The target is a TetR family transcriptional regulator from Actinomadura.

Target sequence: MSSDADLDRIIDAATRLFAELGFDGTTLRLIADGAGVDPATVDRLTGGKTELYRQVMRRATDAEKKAVGGAANGFTPTRQGVERLLDQYVDFYSAHPEYLGLWLHRRTGDAADTADLEEVYVRPRLGGIVEALREVVPGDVDLDLTVWTIPWVISGFLSQRALGTRVDEETDTSGPYRNISPDELERFRNHLHMLLQRMLMLPDAPDG

Starting nanobody, numbered sequentially rather than by an antibody scheme: EVQLVESGGGLVQAGGSLRLSCVASGITVEDEIIAWYRQPPGNERDWVATIDDDLTFYADSVKGRFTVSRDNAKNTLYLQMNSLEPEDTATYYCWDFFYEIWGQGTLVTVSS

In silico complex, binder last:
């Protein structure tokens, strides 16, 4: 009987609950219930709610960096470059909508935390992308708001019933985020591509 | 208890150098995302630099002059500040992304 299996279930339950309820709204008792263990086991294996939250955020950060880091590092300020980066984010958060919930709670739940998240995590990673885009997009585009528009729209899409596309209600399990069919995801991706191209007026990749 | 303690601030003439330290306890700096901020007198805190694994990022105003480094054996981050200007006068803080805690700050004064 492995404590590693219990810890994995605890981290998984905590991830879902922190994403739905935020840090303050989540208790160790709720996490224990979600993991199928007693609260004393959660406290013993994790070192408490704050340490568990750090582990959840570390896992989400590591997963995002692994999934998206290549597209960000190879970014070009062109239609193709933006679409490639966007597709990586859409694919990642479609597979891990709970991680998006973690970020949005952190960004929107506290003004101080929101500022620090943007300055410490988002701007360092996206600052070069924003600078490159500033050179090619219209001068009246608010690129700071554009960066945040993406997670806002993705969160809205993943949190709500898809427009008339319900494949199987029996597979629609509990939680704030729903399984999305490949067809619905492709419709959303194409729509988002169109919106960003019209808003940013991006050039095509330069000739080789 | 998780703590960050900055030190190394002081008075320096323009063009000079200082190295600030951020000593951590209760956490392992190698495993964290840590940022340096500064608060000029009468102004808001400004982001200066971030270290995450082996990657470092800098605000435009300090690129080429400031360098972040890490000594894992001492559980300490450093901010090496070269070619200091009077506009670099501020209280400097380190901040841990995952724990969301600030150090208490260290004052740097750059005289003309």

All structures and outcomes here are computed, and none has been confirmed by experiment.

## Mutant 1

With the nanobody mutations p.Glu32Asn, p.Phe97Ile, p.Tyr99Asn and p.Glu100Arg, the prediction is a far worse binder than the starting design, our initial reference. No reliable pose emerges, so only the old contacts can guide us.

Glu32 only grazes target Arg58, but the others are well-connected CDR3 residues. Phe97 nestles among target Trp103, Arg106, Leu117, Val120 and Tyr121, Tyr99 hydrogen-bonds to target Glu51, and Glu100 pairs with target Arg106. Removing two rings while reversing a charge may simply be too much at once.

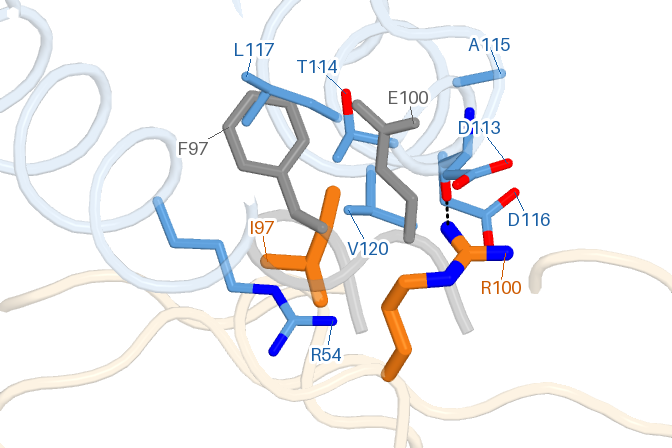
p.Phe97Ile and p.Glu100Arg near target Arg54, Asp113, Leu117 and Val120, with old side chains gray, new ones orange and target residues blue. The close-ups each come from a single predicted structure, whose polar contacts are dashed; the text goes by what most predictions agree on, which may be fewer bonds.

## Mutant 2

Binding with p.Phe57Tyr, p.Phe98Tyr and p.Glu100Pro is predicted to hold about steady, and the reference stays.

Tyr57 rests on target Pro124 as the phenylalanine did. Tyr98 keeps target Arg58, loses Met57 and hydrogen-bonds to Thr61. Pro100 gives up the salt bridge to target Arg106 and leans on Arg54. Either these exchanges cancel or each matters little, but the original salt bridge looks dispensable.

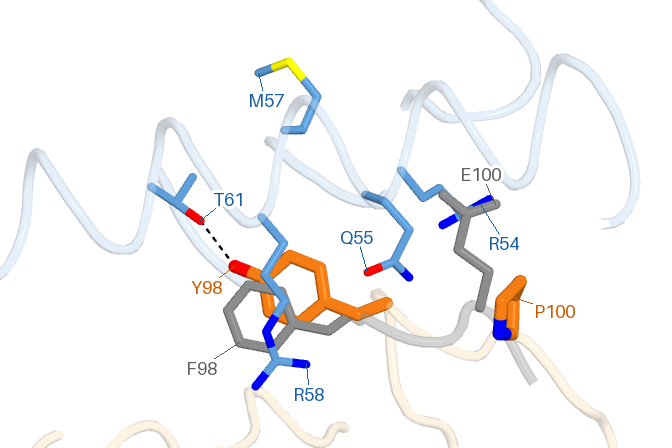
p.Phe98Tyr and p.Glu100Pro by target Arg54, Met57, Arg58 and Thr61, with the old binder laid onto the new pose.

## Mutant 3

Once p.Glu32Gln and p.Trp95Asp are made, the binder is expected to grip more loosely than the reference.

Gln32 gains a hydrogen bond to target Arg58, and Phe97 picks up target Asp116. However, Trp95 lay against target Asp116 and Val120, and Asp95 makes no lasting contact. I suspect the lost indole, since a short, acidic side chain is a poor cover for a valine and an aspartate.

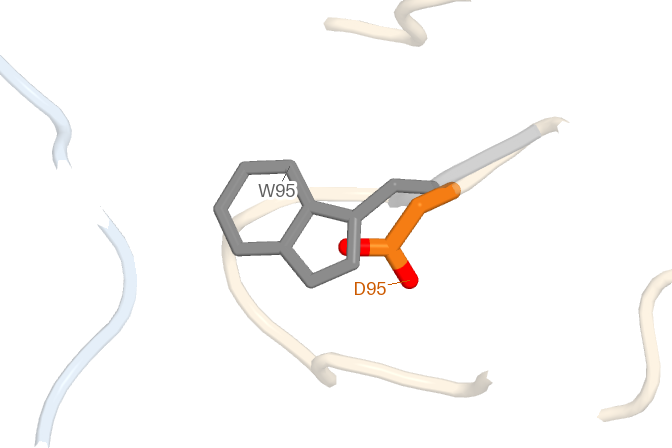
p.Trp95Asp, with the old binder laid onto the new pose and no target residue close enough to draw.

## Mutant 4

The pair p.Glu32Trp and p.Trp95Val is likely a setback for predicted binding, with no dependable pose.

Valine keeps position 95 hydrophobic but has much less reach than tryptophan, which suggests that size matters there. Still, both Trp95 replacements come with a change at 32, and a bulky ring near target Arg58 could be a problem of its own.

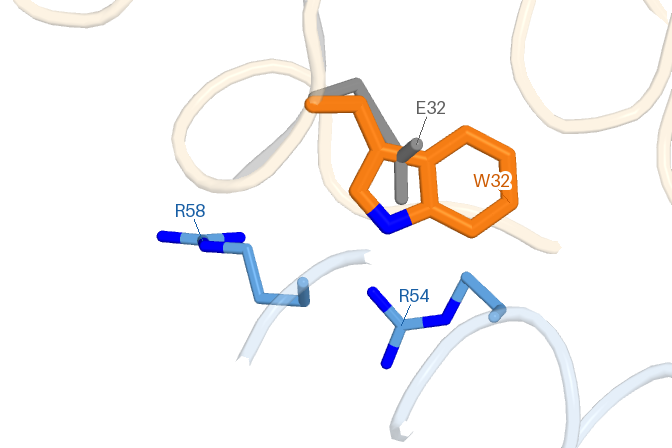
p.Glu32Trp near target Arg54 and Arg58, with the mutant laid onto the reference pose.

## Mutant 5

Carrying p.Phe57Glu in CDR2 plus p.Phe97Ile and p.Phe98Tyr in CDR3, this one is predicted to be a far worse binder.

The model cannot place it confidently. All the mutated phenylalanines had packing roles: 57 on target Pro124, 97 in the pocket by target Trp103 and Tyr121, and 98 on target Met57, Arg58 and Thr61. Tyr98 is tolerated in mutant 2, so disturbing these patches together is a plausible cause.

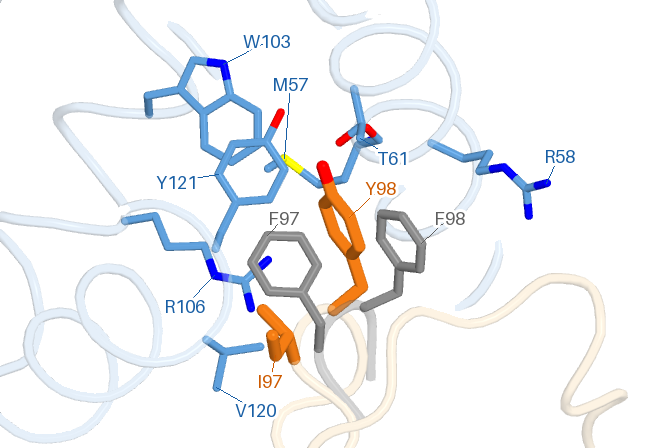
p.Phe98Tyr and p.Phe97Ile by target Met57, Thr61, Trp103 and Tyr121, with the mutant laid onto the reference pose.

## Mutant 6

Predicted binding with p.Asp53Glu and p.Phe98Tyr worsens sharply, and there is no trustworthy pose.

Both mutations look conservative. Asp53 forms a salt bridge with target Lys65, and glutamate keeps the charge while adding a methylene. Perhaps that bridge needs the shorter side chain, or Tyr98 only fits alongside its partners from mutant 2. The contacts don't account for so large a drop.

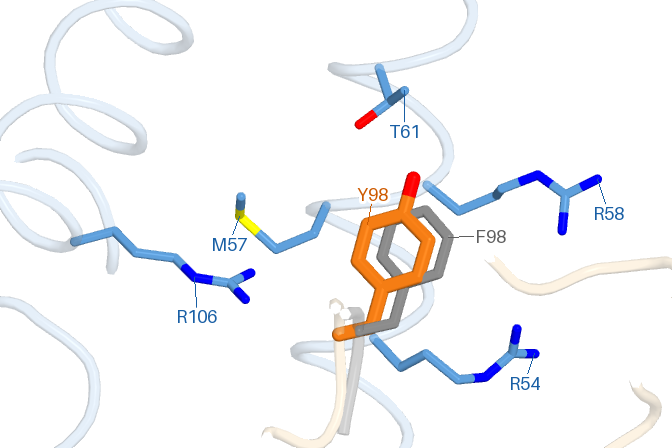
p.Phe98Tyr near target Met57, Arg58 and Thr61, with the mutant laid onto the reference pose.

## Mutant 7

Once p.Phe97Ile and p.Glu100Asp are made, the binder is expected to grip more tightly than the reference. Both carry forward into the new reference.

Ile97 keeps target Leu117 and Val120 but loses Trp103, Arg106 and Tyr121. Meanwhile, Asp100 bridges to target Arg54 in place of Arg106, and Phe98 gains target Leu117. The new pairing and packing may outweigh the emptier pocket, though neither mutation is tested alone. Evidently Ile97 by itself doesn't explain mutants 1 and 5.

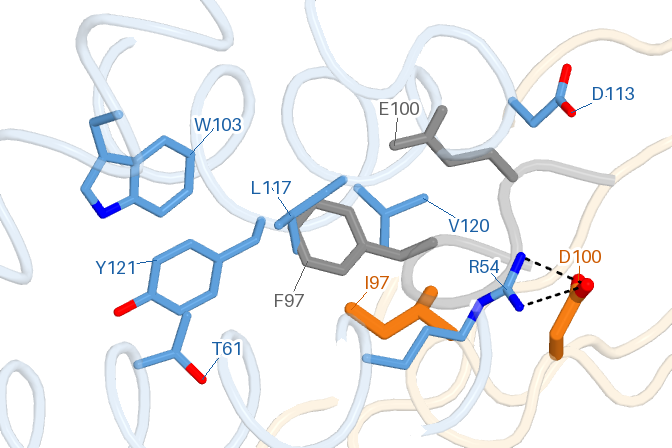
p.Phe97Ile and p.Glu100Asp among target Arg54, Trp103, Leu117, Val120 and Tyr121.

## Mutant 8

The set p.Leu55Ile, p.Phe57Asp, p.Phe98Tyr and p.Asp100Arg is likely a major setback for modelled binding.

No convincing pose is found. Leu55 hardly reaches target Asn73, so it has little direct contact to lose. The other mutations remove the ring on target Pro124 and Arg125, add a hydroxyl near target Met57 and Leu117, and take away the acidic partner of target Arg54. Their effects can't be separated.

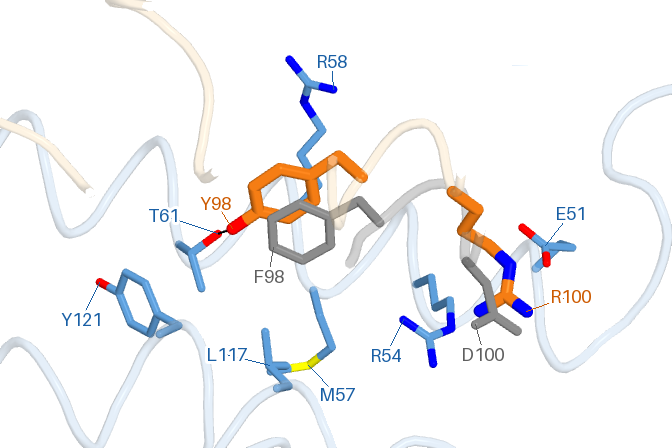
p.Phe98Tyr and p.Asp100Arg near target Arg54, Met57, Arg58 and Leu117.

## Mutant 9

With two CDR3 mutations, p.Phe98Leu and p.Asp100Arg, we get what is predicted to be a worse binder.

The pose shifts. Leu98 touches target Arg54, Arg58 and Leu117 but lacks the ring's contacts with Met57 and Thr61. Arg100 abandons the bridge to target Arg54, lying against Asp113 and close to the like-charged Arg106.

Elsewhere, Glu32 switches its salt bridge from target Arg58 to Arg54, and framework residues Tyr37 and Trp47 lose their hydrogen bond and packing, respectively, with target Glu119. The cost may therefore be spread across the interface.

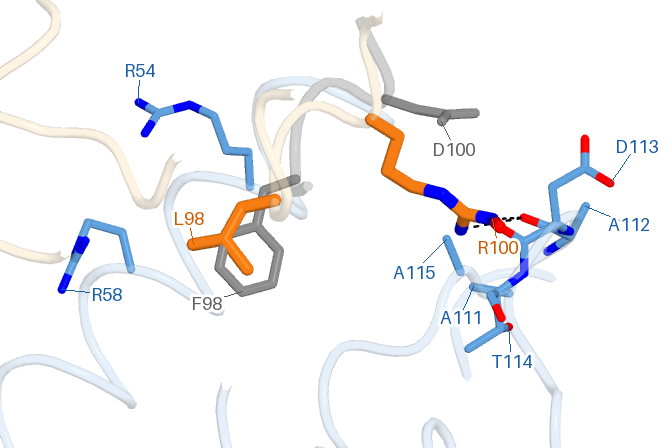
p.Phe98Leu and p.Asp100Arg by target Arg54, Arg58 and Asp113, with the old binder laid onto the new pose.

## Mutant 10

Binding with p.Leu55Gly, p.Phe98His and p.Tyr99Met is predicted to fall steeply, leaving no credible pose.

Leu55 and Tyr99 only skim the target in this reference, whereas Phe98 covers target Met57, Arg58, Thr61 and Leu117. A more polar histidine may suit that surface poorly. Glycine could also loosen CDR2, whose aspartates meet target Lys65 in the starting design.

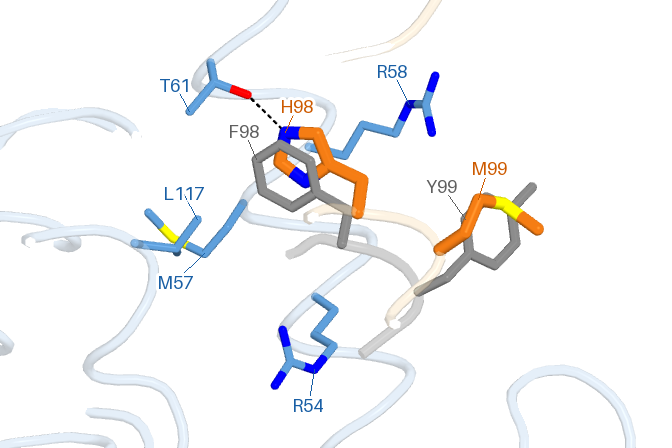
p.Phe98His and p.Tyr99Met near target Arg54, Met57, Arg58 and Leu117.

## Mutant 11

Once p.Phe57Asp, p.Ile97Phe and p.Asp100Arg are made, the binder is expected to hold on more tightly than the reference, which it replaces.

The restored Phe97 refills the pocket by target Trp103 and Tyr121 and regains the backbone hydrogen bond to Arg106. In a shifted pose, Asp57 keeps target Pro124 and forms a salt bridge with Arg123. Arg100 lies along target Phe23, Tyr53 and Arg106 and pairs with Asp113. Asp31 and Glu32 bridge to target Arg58 and Arg54, respectively, although Trp95 loses target Val120.

Asp57 and Arg100 both appear in mutant 8, so context matters. Phe97 may anchor a pose that lets them find partners, but it is not sufficient in every setting to judge from this mutant alone.

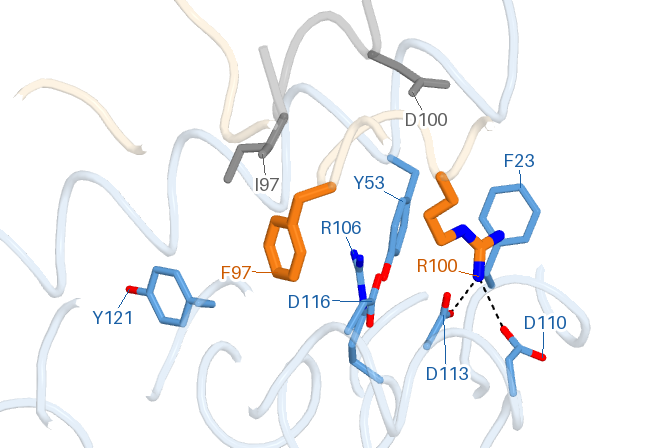
p.Ile97Phe and p.Asp100Arg among target Phe23, Tyr53, Arg106, Asp113 and Tyr121.

## Mutant 12

Together, p.Val29Leu, p.Ile34Met, p.Thr50Ala and p.Phe98Leu are likely an improvement in predicted binding, and this becomes the reference.

Position 29 stays off the target, and Met34 just brushes target Val120. Ala50 keeps target Val120 but loses Pro124. Leu98 retains target Arg54, Met57 and Arg58 while dropping Thr61, and Asp31 gains a backbone hydrogen bond to target Arg54.

The contacts don't clearly explain the gain; smaller side chains might let the loops settle closer. Unlike in mutant 9, Leu98 here has Phe97 beside it and reaches target Met57.

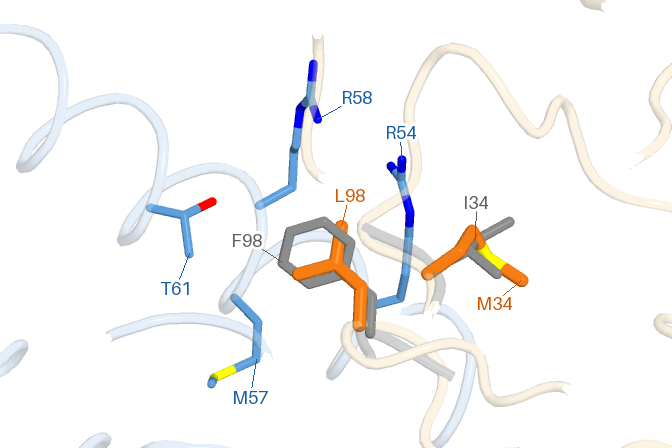
p.Phe98Leu and p.Ile34Met, with target Arg54, Met57, Arg58 and Thr61.

## Mutant 13

With p.Leu98Pro and p.Arg100Tyr in CDR3, the prediction is a much poorer binder, with no reliable pose.

Proline restricts the backbone right beside Phe97 and probably cannot match leucine's reach toward target Met57. Tyrosine removes the like-charge pairing of Arg100 with target Arg106, but it also replaces a flexible chain that packs against Arg106 and Tyr53. Either mutation could be responsible.

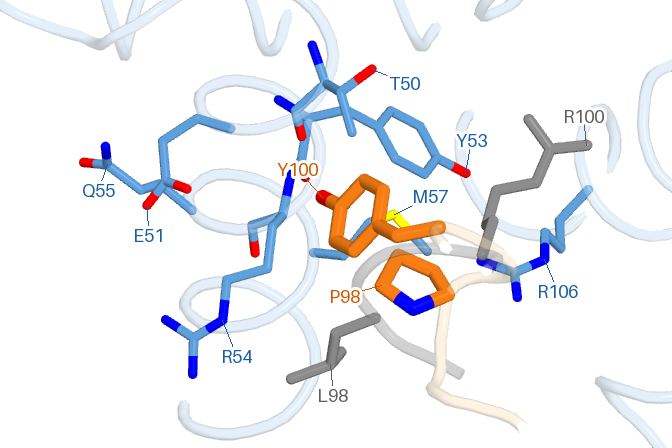
p.Arg100Tyr and p.Leu98Pro near target Tyr53, Arg54, Met57 and Arg106, with the mutant laid onto the reference pose.

## Mutant 14

Binding with p.Phe97Leu and p.Leu98Asn is predicted to worsen greatly, and the pose becomes uncertain.

Leu97 lacks the ring that spans target Arg106, Asp116, Leu117, Val120 and Tyr121. Since an aliphatic residue works there in mutant 7, I would look at least as hard at Asn98, which offers a polar amide to target Met57 and the hydrocarbon stems of Arg54 and Arg58.

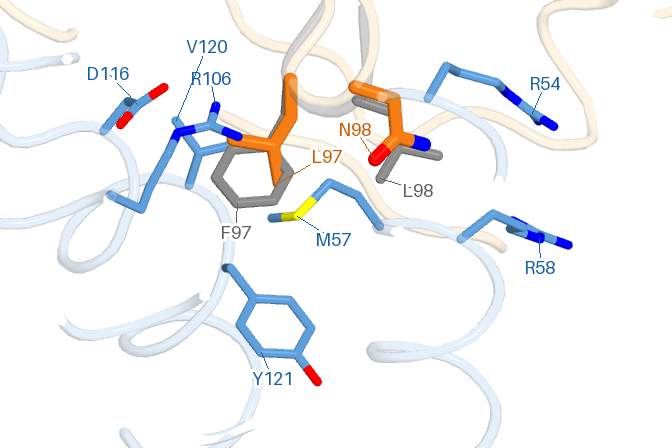
p.Phe97Leu and p.Leu98Asn by target Met57, Arg58, Arg106 and Tyr121, with the mutant laid onto the reference pose.

## Mutant 15

Once p.Ala35Leu and p.Phe97Glu are made, the binder is expected to grip far more loosely than the reference.

No confident model results. Ala35 already touches target Val120, so leucine may crowd it. Glu97 would put a charge into a largely hydrophobic pocket next to target Asp116, a cost that nearby Arg106 may not repay.

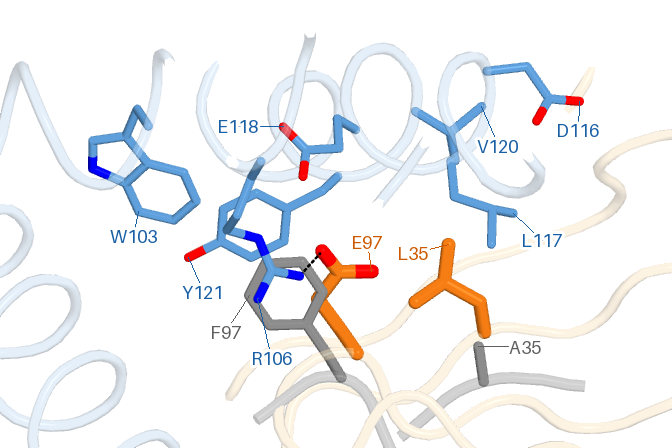
p.Phe97Glu and p.Ala35Leu near target Arg106, Asp116, Leu117 and Val120.

## What the predictions favor

Mutant 12 is the best design overall, with a confidently modelled interface and far better predicted binding than the start. Its net mutations are p.Val29Leu, p.Ile34Met, p.Thr50Ala, p.Phe57Asp, p.Phe98Leu and p.Glu100Arg.

Final sequence: EVQLVESGGGLVQAGGSLRLSCVASGITLEDEIMAWYRQPPGNERDWVAAIDDDLTDYADSVKGRFTVSRDNAKNTLYLQMNSLEPEDTATYYCWDFLYRIWGQGTLVTVSS

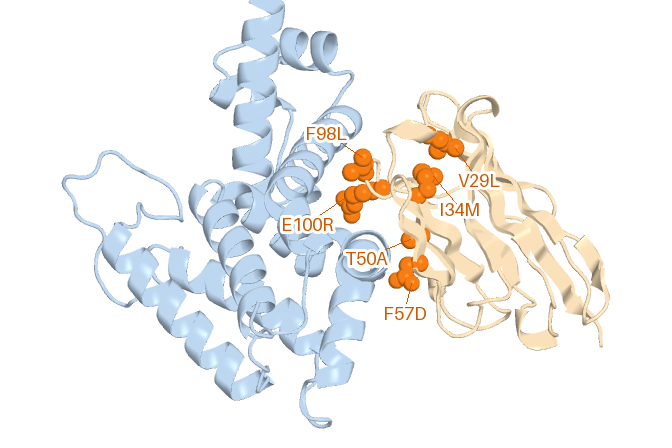
The final complex, with the target pale blue, the binder pale orange and side chains that differ from the start as orange spheres.

Every mutant combines mutations, so preferences at single positions are inferences. The predictions favor a hydrophobic center: binder Phe97 against target Leu117, Val120 and Tyr121, with Ile97 workable in one setting, and leucine or phenylalanine at 98 against target Met57. They also favor keeping a large Trp95 on target Asp116 and small residues at 35 and 50 against target Val120.

Around that center, they favor acids facing the target's basic residues: Glu32 at Arg54, Asp52 at Lys65 and Arg125, Asp53 at Lys65, and Asp57 and Asp60 at Arg123. The best design also keeps hydrogen bonds from Tyr37 to target Glu119 and from Tyr99 to target Glu51. Position 100 accepts either charge depending on its neighbors, and the final Arg100 packs on target Tyr53 despite the nearby positive Arg106.

The changes to avoid, on these predictions, are shrinking Trp95, charging position 97, putting histidine, asparagine or proline at 98, and enlarging Ala35 or Asp53. Tyr98 is also risky, being tolerated in only one combination.